# Side-chain problems on a helix-turn-helix target

A phenylalanine on a helix is the landmark of this site: a broad, greasy aromatic ring that a binder can cover from several sides. The target is a helix-turn-helix protein, a fold best known for binding DNA, and the binder is a small helical protein of 94 residues.

Target sequence: MISEKEKIILKSFGEHLKSLKEKQELSYREFYKRSGVNTGDIIKYENGETSPNFITIMRLAIGLKIHPTVLLDFDFGIDFSAGLE

Starting binder: SDKLPKKMAKKVEKAIKEAEKENKKAGGEGKDDVDLLKASFEDALEHYKKNPVSERAMMALLFVMYVAALELIEDFRRVRRGEPGGSSSSSASQ

The predicted pose of the binder on its target:
Amino acid sequence: MISEKEKIILKSFGEHLKSLKEKQELSYREFYKRSGVNTGDIIKYENGETSPNFITIMRLAIGLKIHPTVLLDFDFGIDFSAGLE
Amino acid sequence: SDKLPKKMAKKVEKAIKEAEKENKKAGGEGKDDVDLLKASFEDALEHYKKNPVSERAMMALLFVMYVAALELIEDFRRVRRGEPGGSSSSSASQ
């Protein structure tokens, strides 16, 4: 079962991914052709419905022509300072 | 400020070496998966040294690589034991 914090992180990642794709004016078809990640899965990641694994993260970064650390540099949307301390 | 990524990088490196060892024990069919992870790890370290990368992003990448290494280790051990769900190179045994 996905925790509430995990849902927020996945949604925040998805919004970041969508923003990067849209800033380059990539269609889903173009992004699929560049990344090898099919359109249905891209939509799921953008919507925060599932977590990408290592291979998928590398493919998405390749498709965006950015380093994976740029893809992973997003606001997680949670406050860790108030969390499990 | 670089101490936490360096500690995580050591964990990832150790896990990749263990994955290499387990791949050989399991017959060597997972070499491409291990090599890709190893090359990606080395690139991440080089990139971090040469570029302004947030610690947050670097830790996230290293964690993803660490998880990938641990999954490869377990997959290779399962293949060696003959259990289902082993190496990615033999998903269904056909």

The landmark is the target's Phe54. In the starting model, the binder's Leu37, Ser40, Val64, Met65 and Ala68 all lie against it. Further along, the binder's Asp43 hydrogen-bonds to the target's His67, while Ala60 and Leu61 cover Leu72. At the far edge, Arg56 forms a salt bridge with the target's Asp73. Structures and outcomes alike are computed by a model, not measured at the bench.

Each problem below changes the parent, meaning the best design so far. Try to answer before reading the solution.

## Leucine in place of Asp33, arginine in place of Tyr48

Problem: Asp33 and Tyr48 are both on the binder's helix 2, and neither has a steady contact with the target. Does this pair of mutations impair binding of the binder to the target?

Solution: No, it is predicted to improve binding, and the candidate becomes the parent. Leu33 now rests on the target's Ile55, probably because a nonpolar side chain suits it better than a charged one. Arg48 still touches nothing steadily. Nearby, Leu36 gains Phe54 while His47 loses a hydrogen bond to Thr69. The pair shares the credit.

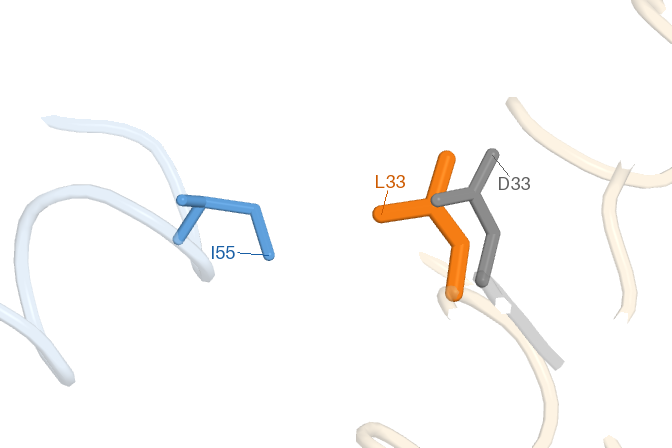
Leucine in place of Asp33, with the old side chain in gray, the new one in orange and the target's Ile55 in blue. The close-ups each come from a single predicted structure, whose polar contacts are dashed; the discussion ignores those that don't recur across predictions.

## Valine in place of Leu36, tryptophan in place of Val64

Problem: Leu36 (helix 2) covers the target's Phe54, and Val64 (helix 3) covers Phe54 and Ile57. Does the double variant weaken or strengthen the association of the binder with the target?

Solution: It weakens it, by a large predicted margin, so the parent stays. The model no longer settles on a trustworthy arrangement, and the new contacts can't be read. Tryptophan is much larger than valine and may not fit, but the pair doesn't show which mutation does the harm.

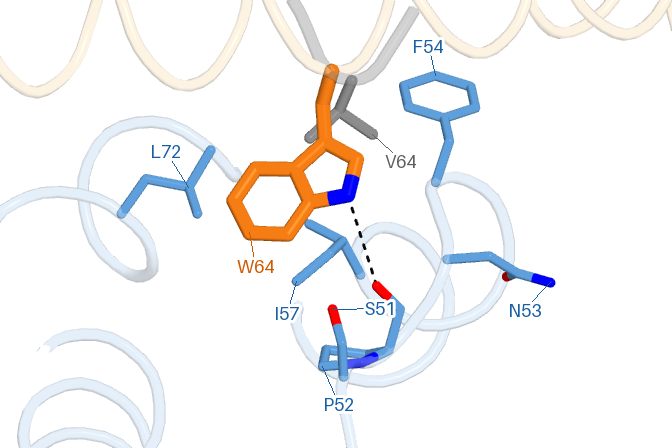
Tryptophan in place of Val64, shown with the target's Ser51, Pro52, Asn53, Phe54, Ile57 and Leu72.

## Valine in place of Leu37, lysine in place of Arg56

Problem: Leu37 (helix 2) sits against the target's Phe54. Arg56, on helix 3, pairs with Asp73, hydrogen-bonds to the backbone of Phe74 and lies along Phe74 and Phe76. Should this double mutation be considered gain-of-binding?

Solution: No, it is predicted to lose binding heavily, and the parent is kept. Val37 still meets Phe54. Lys56 keeps the backbone hydrogen bond and Phe76, but loses the salt bridge and Phe74; Ala57 also loses Thr69. Lysine is positive too, so charge alone apparently doesn't replace arginine here, though Val37 may share the blame.

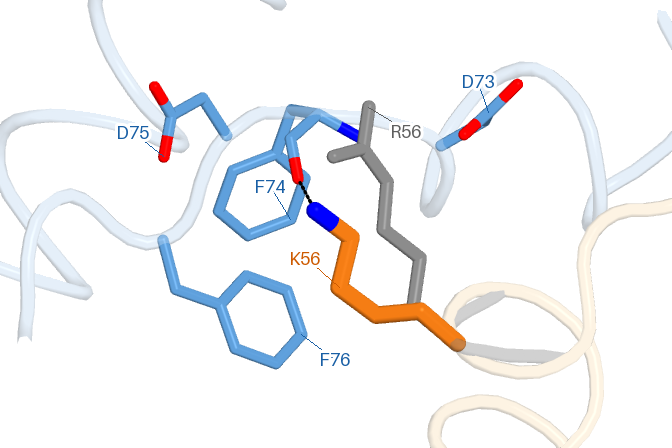
Lysine in place of Arg56, shown with the target's Asp73, Phe74, Asp75 and Phe76.

## Asparagine in place of Leu33

Problem: The parent's Leu33, on helix 2, lies against the target's Ile55. Could you give a best estimate of whether asparagine here strengthens, weakens or preserves binding?

Solution: It preserves binding, by this estimate, and the parent stays as it is. Polar Asn33 has no steady hold on Ile55, and Leu36 loses Phe54 as well. Since the prediction barely moves, the Leu33 contact seems to be worth little by itself.

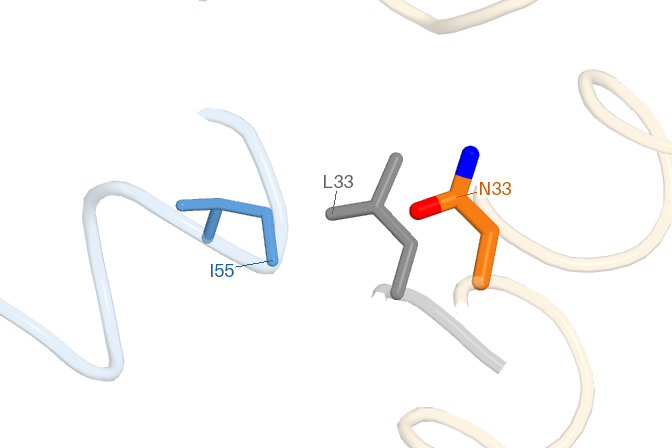
Asparagine in place of Leu33, shown with the target's Ile55.

## Glycine in place of Asp43, isoleucine in place of Ala60

Problem: Asp43 (helix 2) hydrogen-bonds to the target's His67, and Ala60 (helix 3) nestles against Leu72. Explain what the two mutations do to binding.

Solution: They impair it severely, the model predicts, and the parent is unchanged. No dependable interface emerges. Glycine has no side chain with which to replace the bond to His67, a likely part of the loss, but the bulkier Ile60 could matter equally.

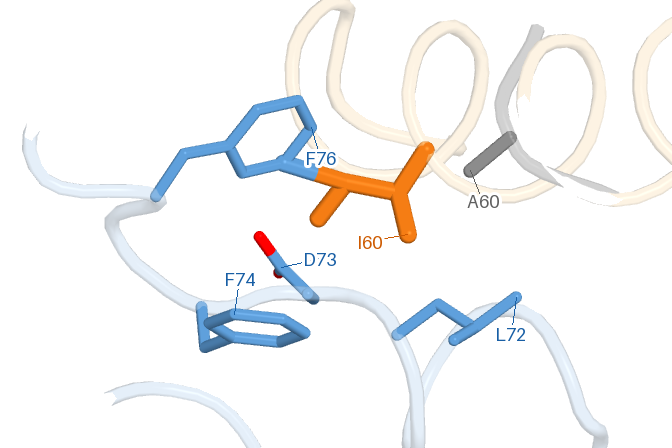
Isoleucine in place of Ala60, shown with the target's Leu72, Asp73, Phe74 and Phe76.

## Isoleucine in place of Leu37, isoleucine in place of Ser40

Problem: Leu37 and Ser40, both on helix 2, touch the target's Phe54. Does making both isoleucine impair binding?

Solution: Yes, binding is predicted to be impaired, plainly though not drastically, and the parent remains. Both isoleucines keep Phe54, and Ile40 adds Met58. Leu36, however, loses its place on Phe54. Perhaps the larger residue at 40 crowds its neighbor; in any case, the added contact doesn't rescue the pair.

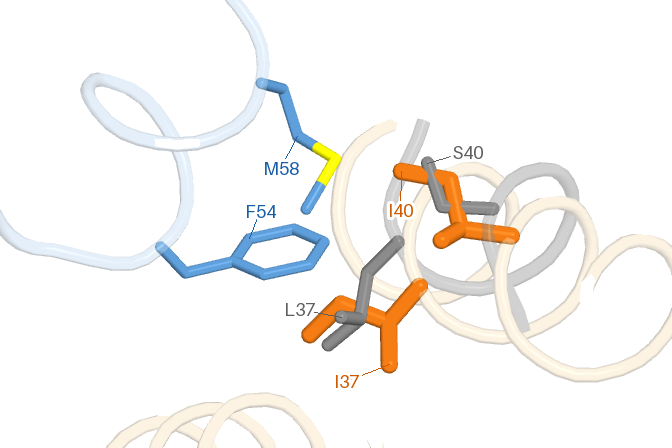
Isoleucine in place of Leu37 and of Ser40, shown with the target's Phe54 and Met58.

## Methionine in place of Ala57

Problem: Ala57, on helix 3, fits against the target's Thr69 and Asp73. Does the methionine variant weaken or strengthen the association?

Solution: It weakens it greatly, according to the prediction, and the parent stands. The modelled interface becomes unreliable. With only one mutation, the effect belongs to position 57, where the longer side chain is probably too big for the space.

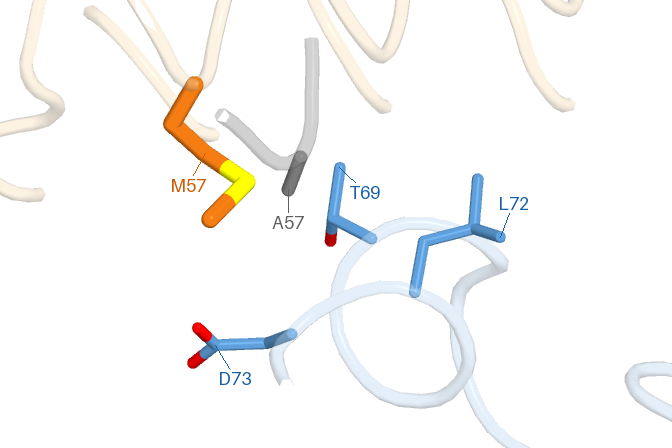
Methionine in place of Ala57, shown with the target's Thr69, Leu72 and Asp73.

## Asparagine in place of Asp43, methionine in place of Val53

Problem: Asp43 (helix 2) hydrogen-bonds to the target's His67, and Val53, in a loop, covers Thr69. Should this candidate be considered a gain-of-binding variant?

Solution: No, a large loss is predicted, and the parent is retained. The model commits to no clear set of contacts. Asparagine is polar but lacks aspartate's negative charge, which may count beside His67. Met53 changes at the same time, so the cause stays open.

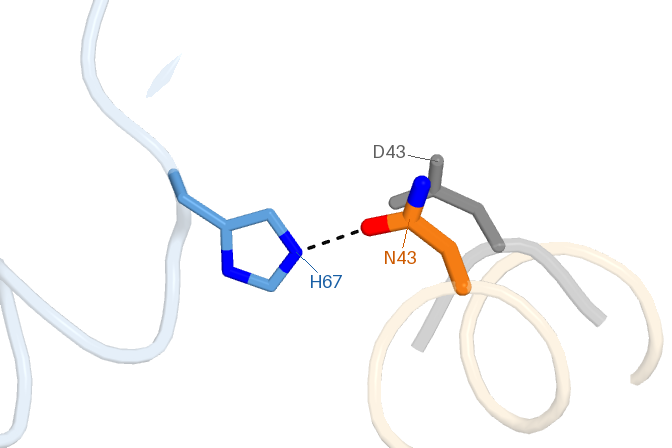
Asparagine in place of Asp43, shown with the target's His67.

## Tyrosine in place of Leu36

Problem: Leu36, on helix 2, covers the target's Phe54. What is your best estimate: does tyrosine strengthen, weaken or preserve binding?

Solution: It strengthens binding, by this estimate, and Tyr36 joins the parent. The new side chain reaches Phe54, Ile55 and Met58, whereas Val64 gives up Ile57. A large aromatic ring plausibly suits this greasy patch, covering more of it than leucine can.

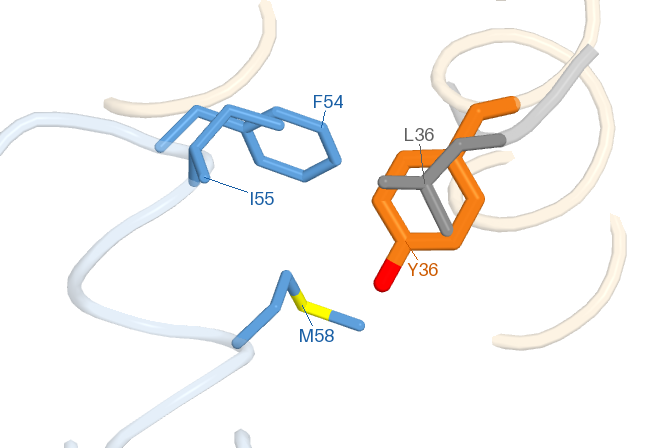
Tyrosine in place of Leu36, shown with the target's Phe54, Ile55 and Met58.

## Serine in place of Asp43, glutamate in place of Ala57

Problem: Asp43 (helix 2) bonds to the target's His67, and Ala57 (helix 3) sits against Thr69 and Asp73. Explain what this double mutation does to binding.

Solution: It impairs binding badly in the prediction, leaving the parent in place. The resulting pose can't be trusted. Glutamate brings a negative charge close to the target's negative Asp73, a likely clash, but the loss of Asp43 can't be separated from it.

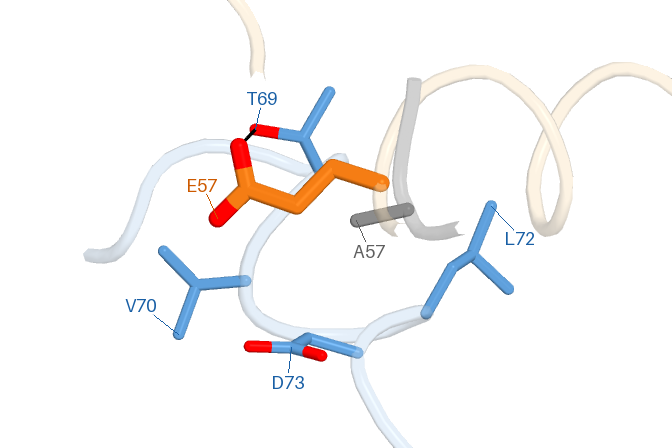
Glutamate in place of Ala57, shown with the target's Thr69, Val70, Leu72 and Asp73.

## Alanine in place of His47

Problem: His47, on helix 2, stacks its side chain against the target's His67. Does alanine impair binding?

Solution: Yes, the predicted impairment is large, and the parent keeps His47. The model finds no interface it can stand behind. Alanine is probably too small to fill the histidine's place, and here a single mutation carries the whole effect.

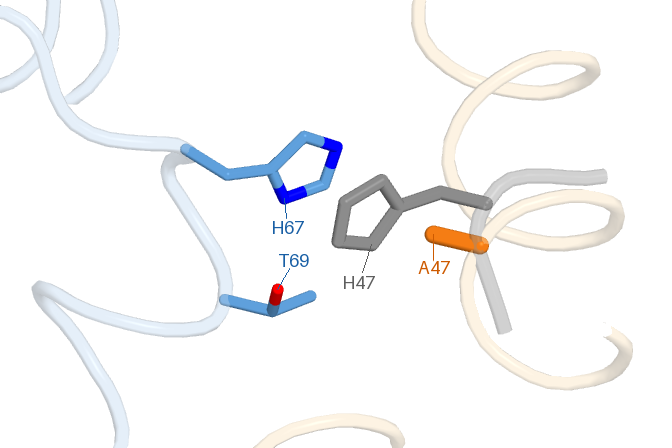
Alanine in place of His47, shown with the target's His67 and Thr69.

## Threonine in place of Ser54, glutamine in place of Ser91

Problem: Ser54, in a loop, hydrogen-bonds to the target's Asp73. Ser91, on helix 4, has no steady contact. Does the double variant weaken or strengthen the association?

Solution: It strengthens it, the model predicts, and both mutations enter the parent. Thr54 keeps the hydrogen bond and also lies against Asp73, as Arg56 now does too. Threonine's slightly greater size may explain the closer fit. Gln91 still touches nothing steadily, but its share is untested.

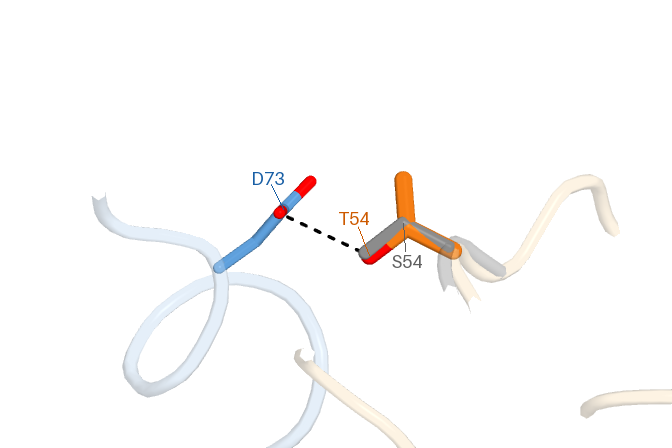
Threonine in place of Ser54, shown with the target's Asp73.

## Isoleucine in place of Leu33, valine in place of Ala57

Problem: Leu33 (helix 2) covers the target's Ile55, and Ala57 (helix 3) covers Thr69 and Asp73. Should this pair be considered gain-of-binding?

Solution: No, it is predicted to lose binding by a wide margin, and the parent holds. Ile33 keeps Ile55, and Val57 even adds Leu72. His47 and Val64 pick up contacts as well. But Thr54 loses all contact with Asp73, and Arg56 touches it less. The bulkier Val57 may push these neighbors away.

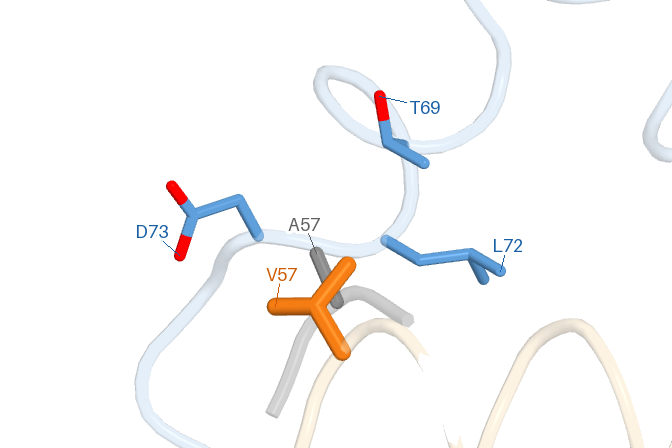
Valine in place of Ala57, shown with the target's Thr69, Leu72 and Asp73.

## Lysine in place of Arg56

Problem: This mutation appeared earlier with a partner; now it stands alone. Arg56 pairs with the target's Asp73, bonds to the backbone of Phe74 and covers Phe74 and Phe76. Does lysine strengthen, weaken or preserve binding?

Solution: It weakens binding, by this estimate, plainly rather than drastically, and Arg56 stays in the parent. Lys56 retains only Phe76, and Thr54 no longer lies against Asp73. The positive charge is still there, so arginine's larger, flatter end group is probably what matters.

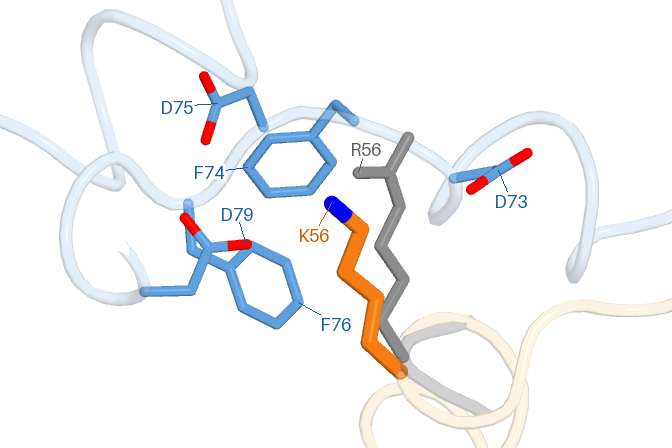
Lysine in place of Arg56 as a single mutation, shown with the target's Asp73, Phe74, Asp75, Phe76 and Asp79.

## Arginine in place of Tyr36, leucine in place of Met65

Problem: Tyr36 (helix 2) covers the target's Phe54, Ile55 and Met58, while Met65 (helix 3) covers Phe54. Explain what the two mutations do to binding.

Solution: They impair it strongly, by prediction, and the parent is kept. Arg36 only grazes Phe54 and Ile55 and misses Met58; Leu33 also leaves Ile55. Leu65 holds on to Phe54, and Val64 gains Ile57. A charged side chain is likely a poor match for this greasy surface, though Leu65 isn't cleared.

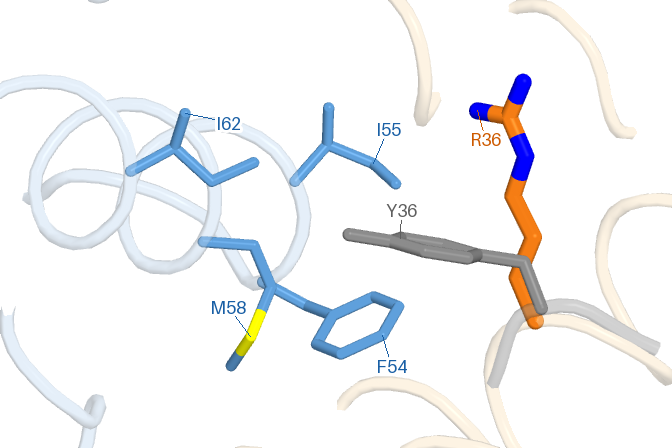
Arginine in place of Tyr36, shown with the target's Phe54, Ile55, Met58 and Ile62.

## Tryptophan in place of Tyr36, isoleucine in place of Ala60

Problem: Tyr36 covers Phe54, Ile55 and Met58 on the target, and Ala60 covers Leu72. Does this double mutation impair binding?

Solution: Yes, severely, in the model's prediction, so the parent is unchanged. Trp36 loses Phe54, while Ile60 keeps Leu72 and adds Phe76. Thr54 and Arg56 both pull back from Asp73, and Arg56 from the Phe74 side chain. Both new residues are bulkier, which may disturb the fit, but neither can be blamed alone.

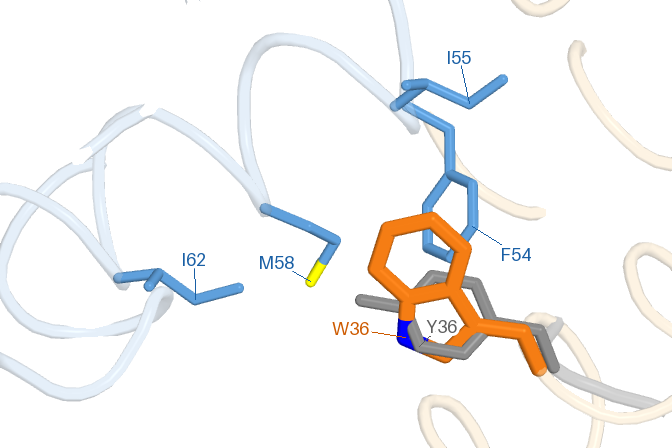
Tryptophan in place of Tyr36, shown with the target's Phe54, Ile55, Met58 and Ile62.

## Lysine in place of Arg56, valine in place of Leu61

Problem: Arg56 holds the target's Asp73, Phe74 and Phe76, and Leu61, also on helix 3, covers Pro68 and Leu72. Does the double variant weaken or strengthen the association?

Solution: It weakens it, with a large predicted drop, and the parent remains. The contacts are too uncertain to interpret. Lysine alone already costs binding in the model; the smaller Val61 may add to that by covering less of the greasy surface.

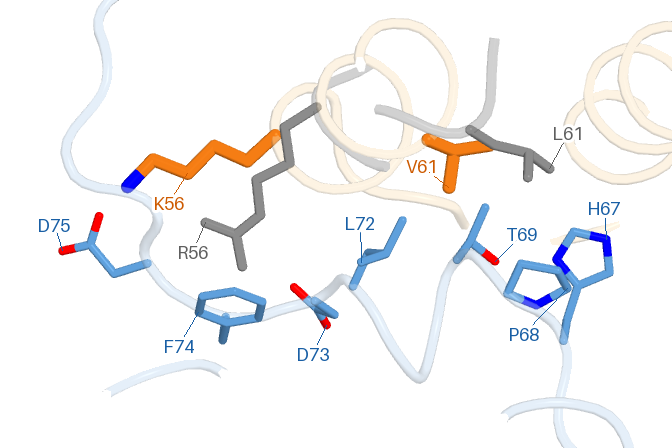
Lysine in place of Arg56 and valine in place of Leu61, shown with the target's His67, Pro68, Thr69, Leu72, Asp73, Phe74 and Asp75.

## Proline in place of Val53

Problem: Val53, in the loop before helix 3, rests on the target's Thr69. Should proline here be considered a gain-of-binding mutation?

Solution: No, a plain loss of binding is predicted, and Val53 stays in the parent. Pro53 still meets Thr69, Leu61 gains Thr69 and Val64 gains Ile57. The contacts don't explain this result.

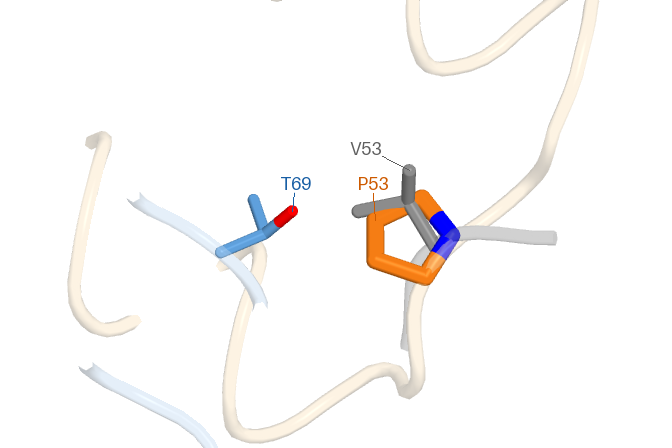
Proline in place of Val53, shown with the target's Thr69.

## Proline in place of Asp43

Problem: Asp43, on helix 2, hydrogen-bonds to the target's His67. What is your best estimate: does proline strengthen, weaken or preserve binding?

Solution: It weakens binding, by this estimate, and by a large margin; the parent keeps Asp43. The model offers no pose worth reading. Proline's nonpolar side chain can't replace the hydrogen bond to His67, which probably contributes.

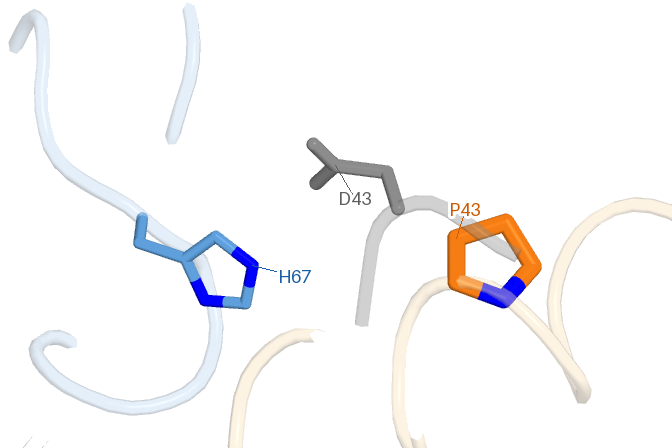
Proline in place of Asp43, shown with the target's His67.

## The design that remains

The best design overall carries Leu33, Tyr36, Arg48, Thr54 and Gln91. It is predicted to bind far better than the starting binder, with a confidently modelled interface.

Final binder: SDKLPKKMAKKVEKAIKEAEKENKKAGGEGKDLVDYLKASFEDALEHRKKNPVTERAMMALLFVMYVAALELIEDFRRVRRGEPGGSSSSQASQ

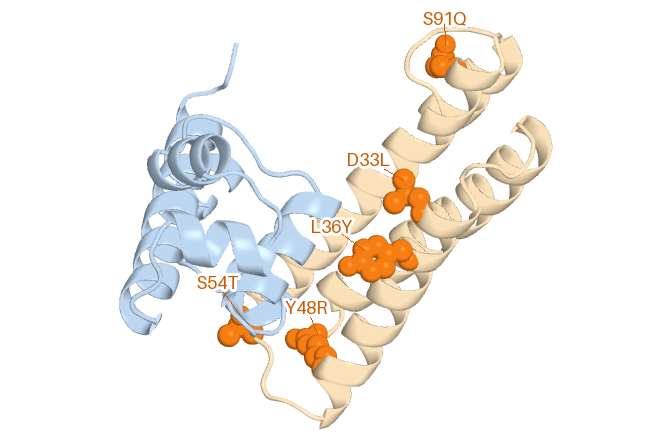
The whole final complex, with the target in pale blue, the binder in pale orange and the side chains that differ from the start as orange spheres.

## What this target wants from a binder

The predictions favor a broad nonpolar cover over the target's Phe54, Ile55 and Met58, with an aromatic residue at binder position 36. Tyrosine beats leucine there in a clean comparison; arginine and tryptophan fare badly, but only alongside other mutations. Leucine at 33 looks optional, since asparagine does about as well.

In the middle of the site, the predictions favor keeping Asp43 and His47 near the target's His67. Every replacement tried at 43 does badly, though only proline is tested alone, and proline also tends to disrupt helices. Position 57 should stay small: methionine fails alone, and valine and glutamate fail in pairs. Alanine at 60 and leucine at 61 also look worth keeping, on weaker evidence, because their replacements are tested only in pairs.

At the far edge, the target's Asp73 and Phe74 call for arginine at 56. Lysine does worse alone and in both pairs, so a positive charge isn't enough. Threonine at 54 looks helpful, though it arrives together with Gln91.

What to avoid, then, is extra bulk where helix 3 lies close to the target, and charge against the greasy patch. A gained contact is no guarantee either: several candidates add one and are still predicted to bind worse.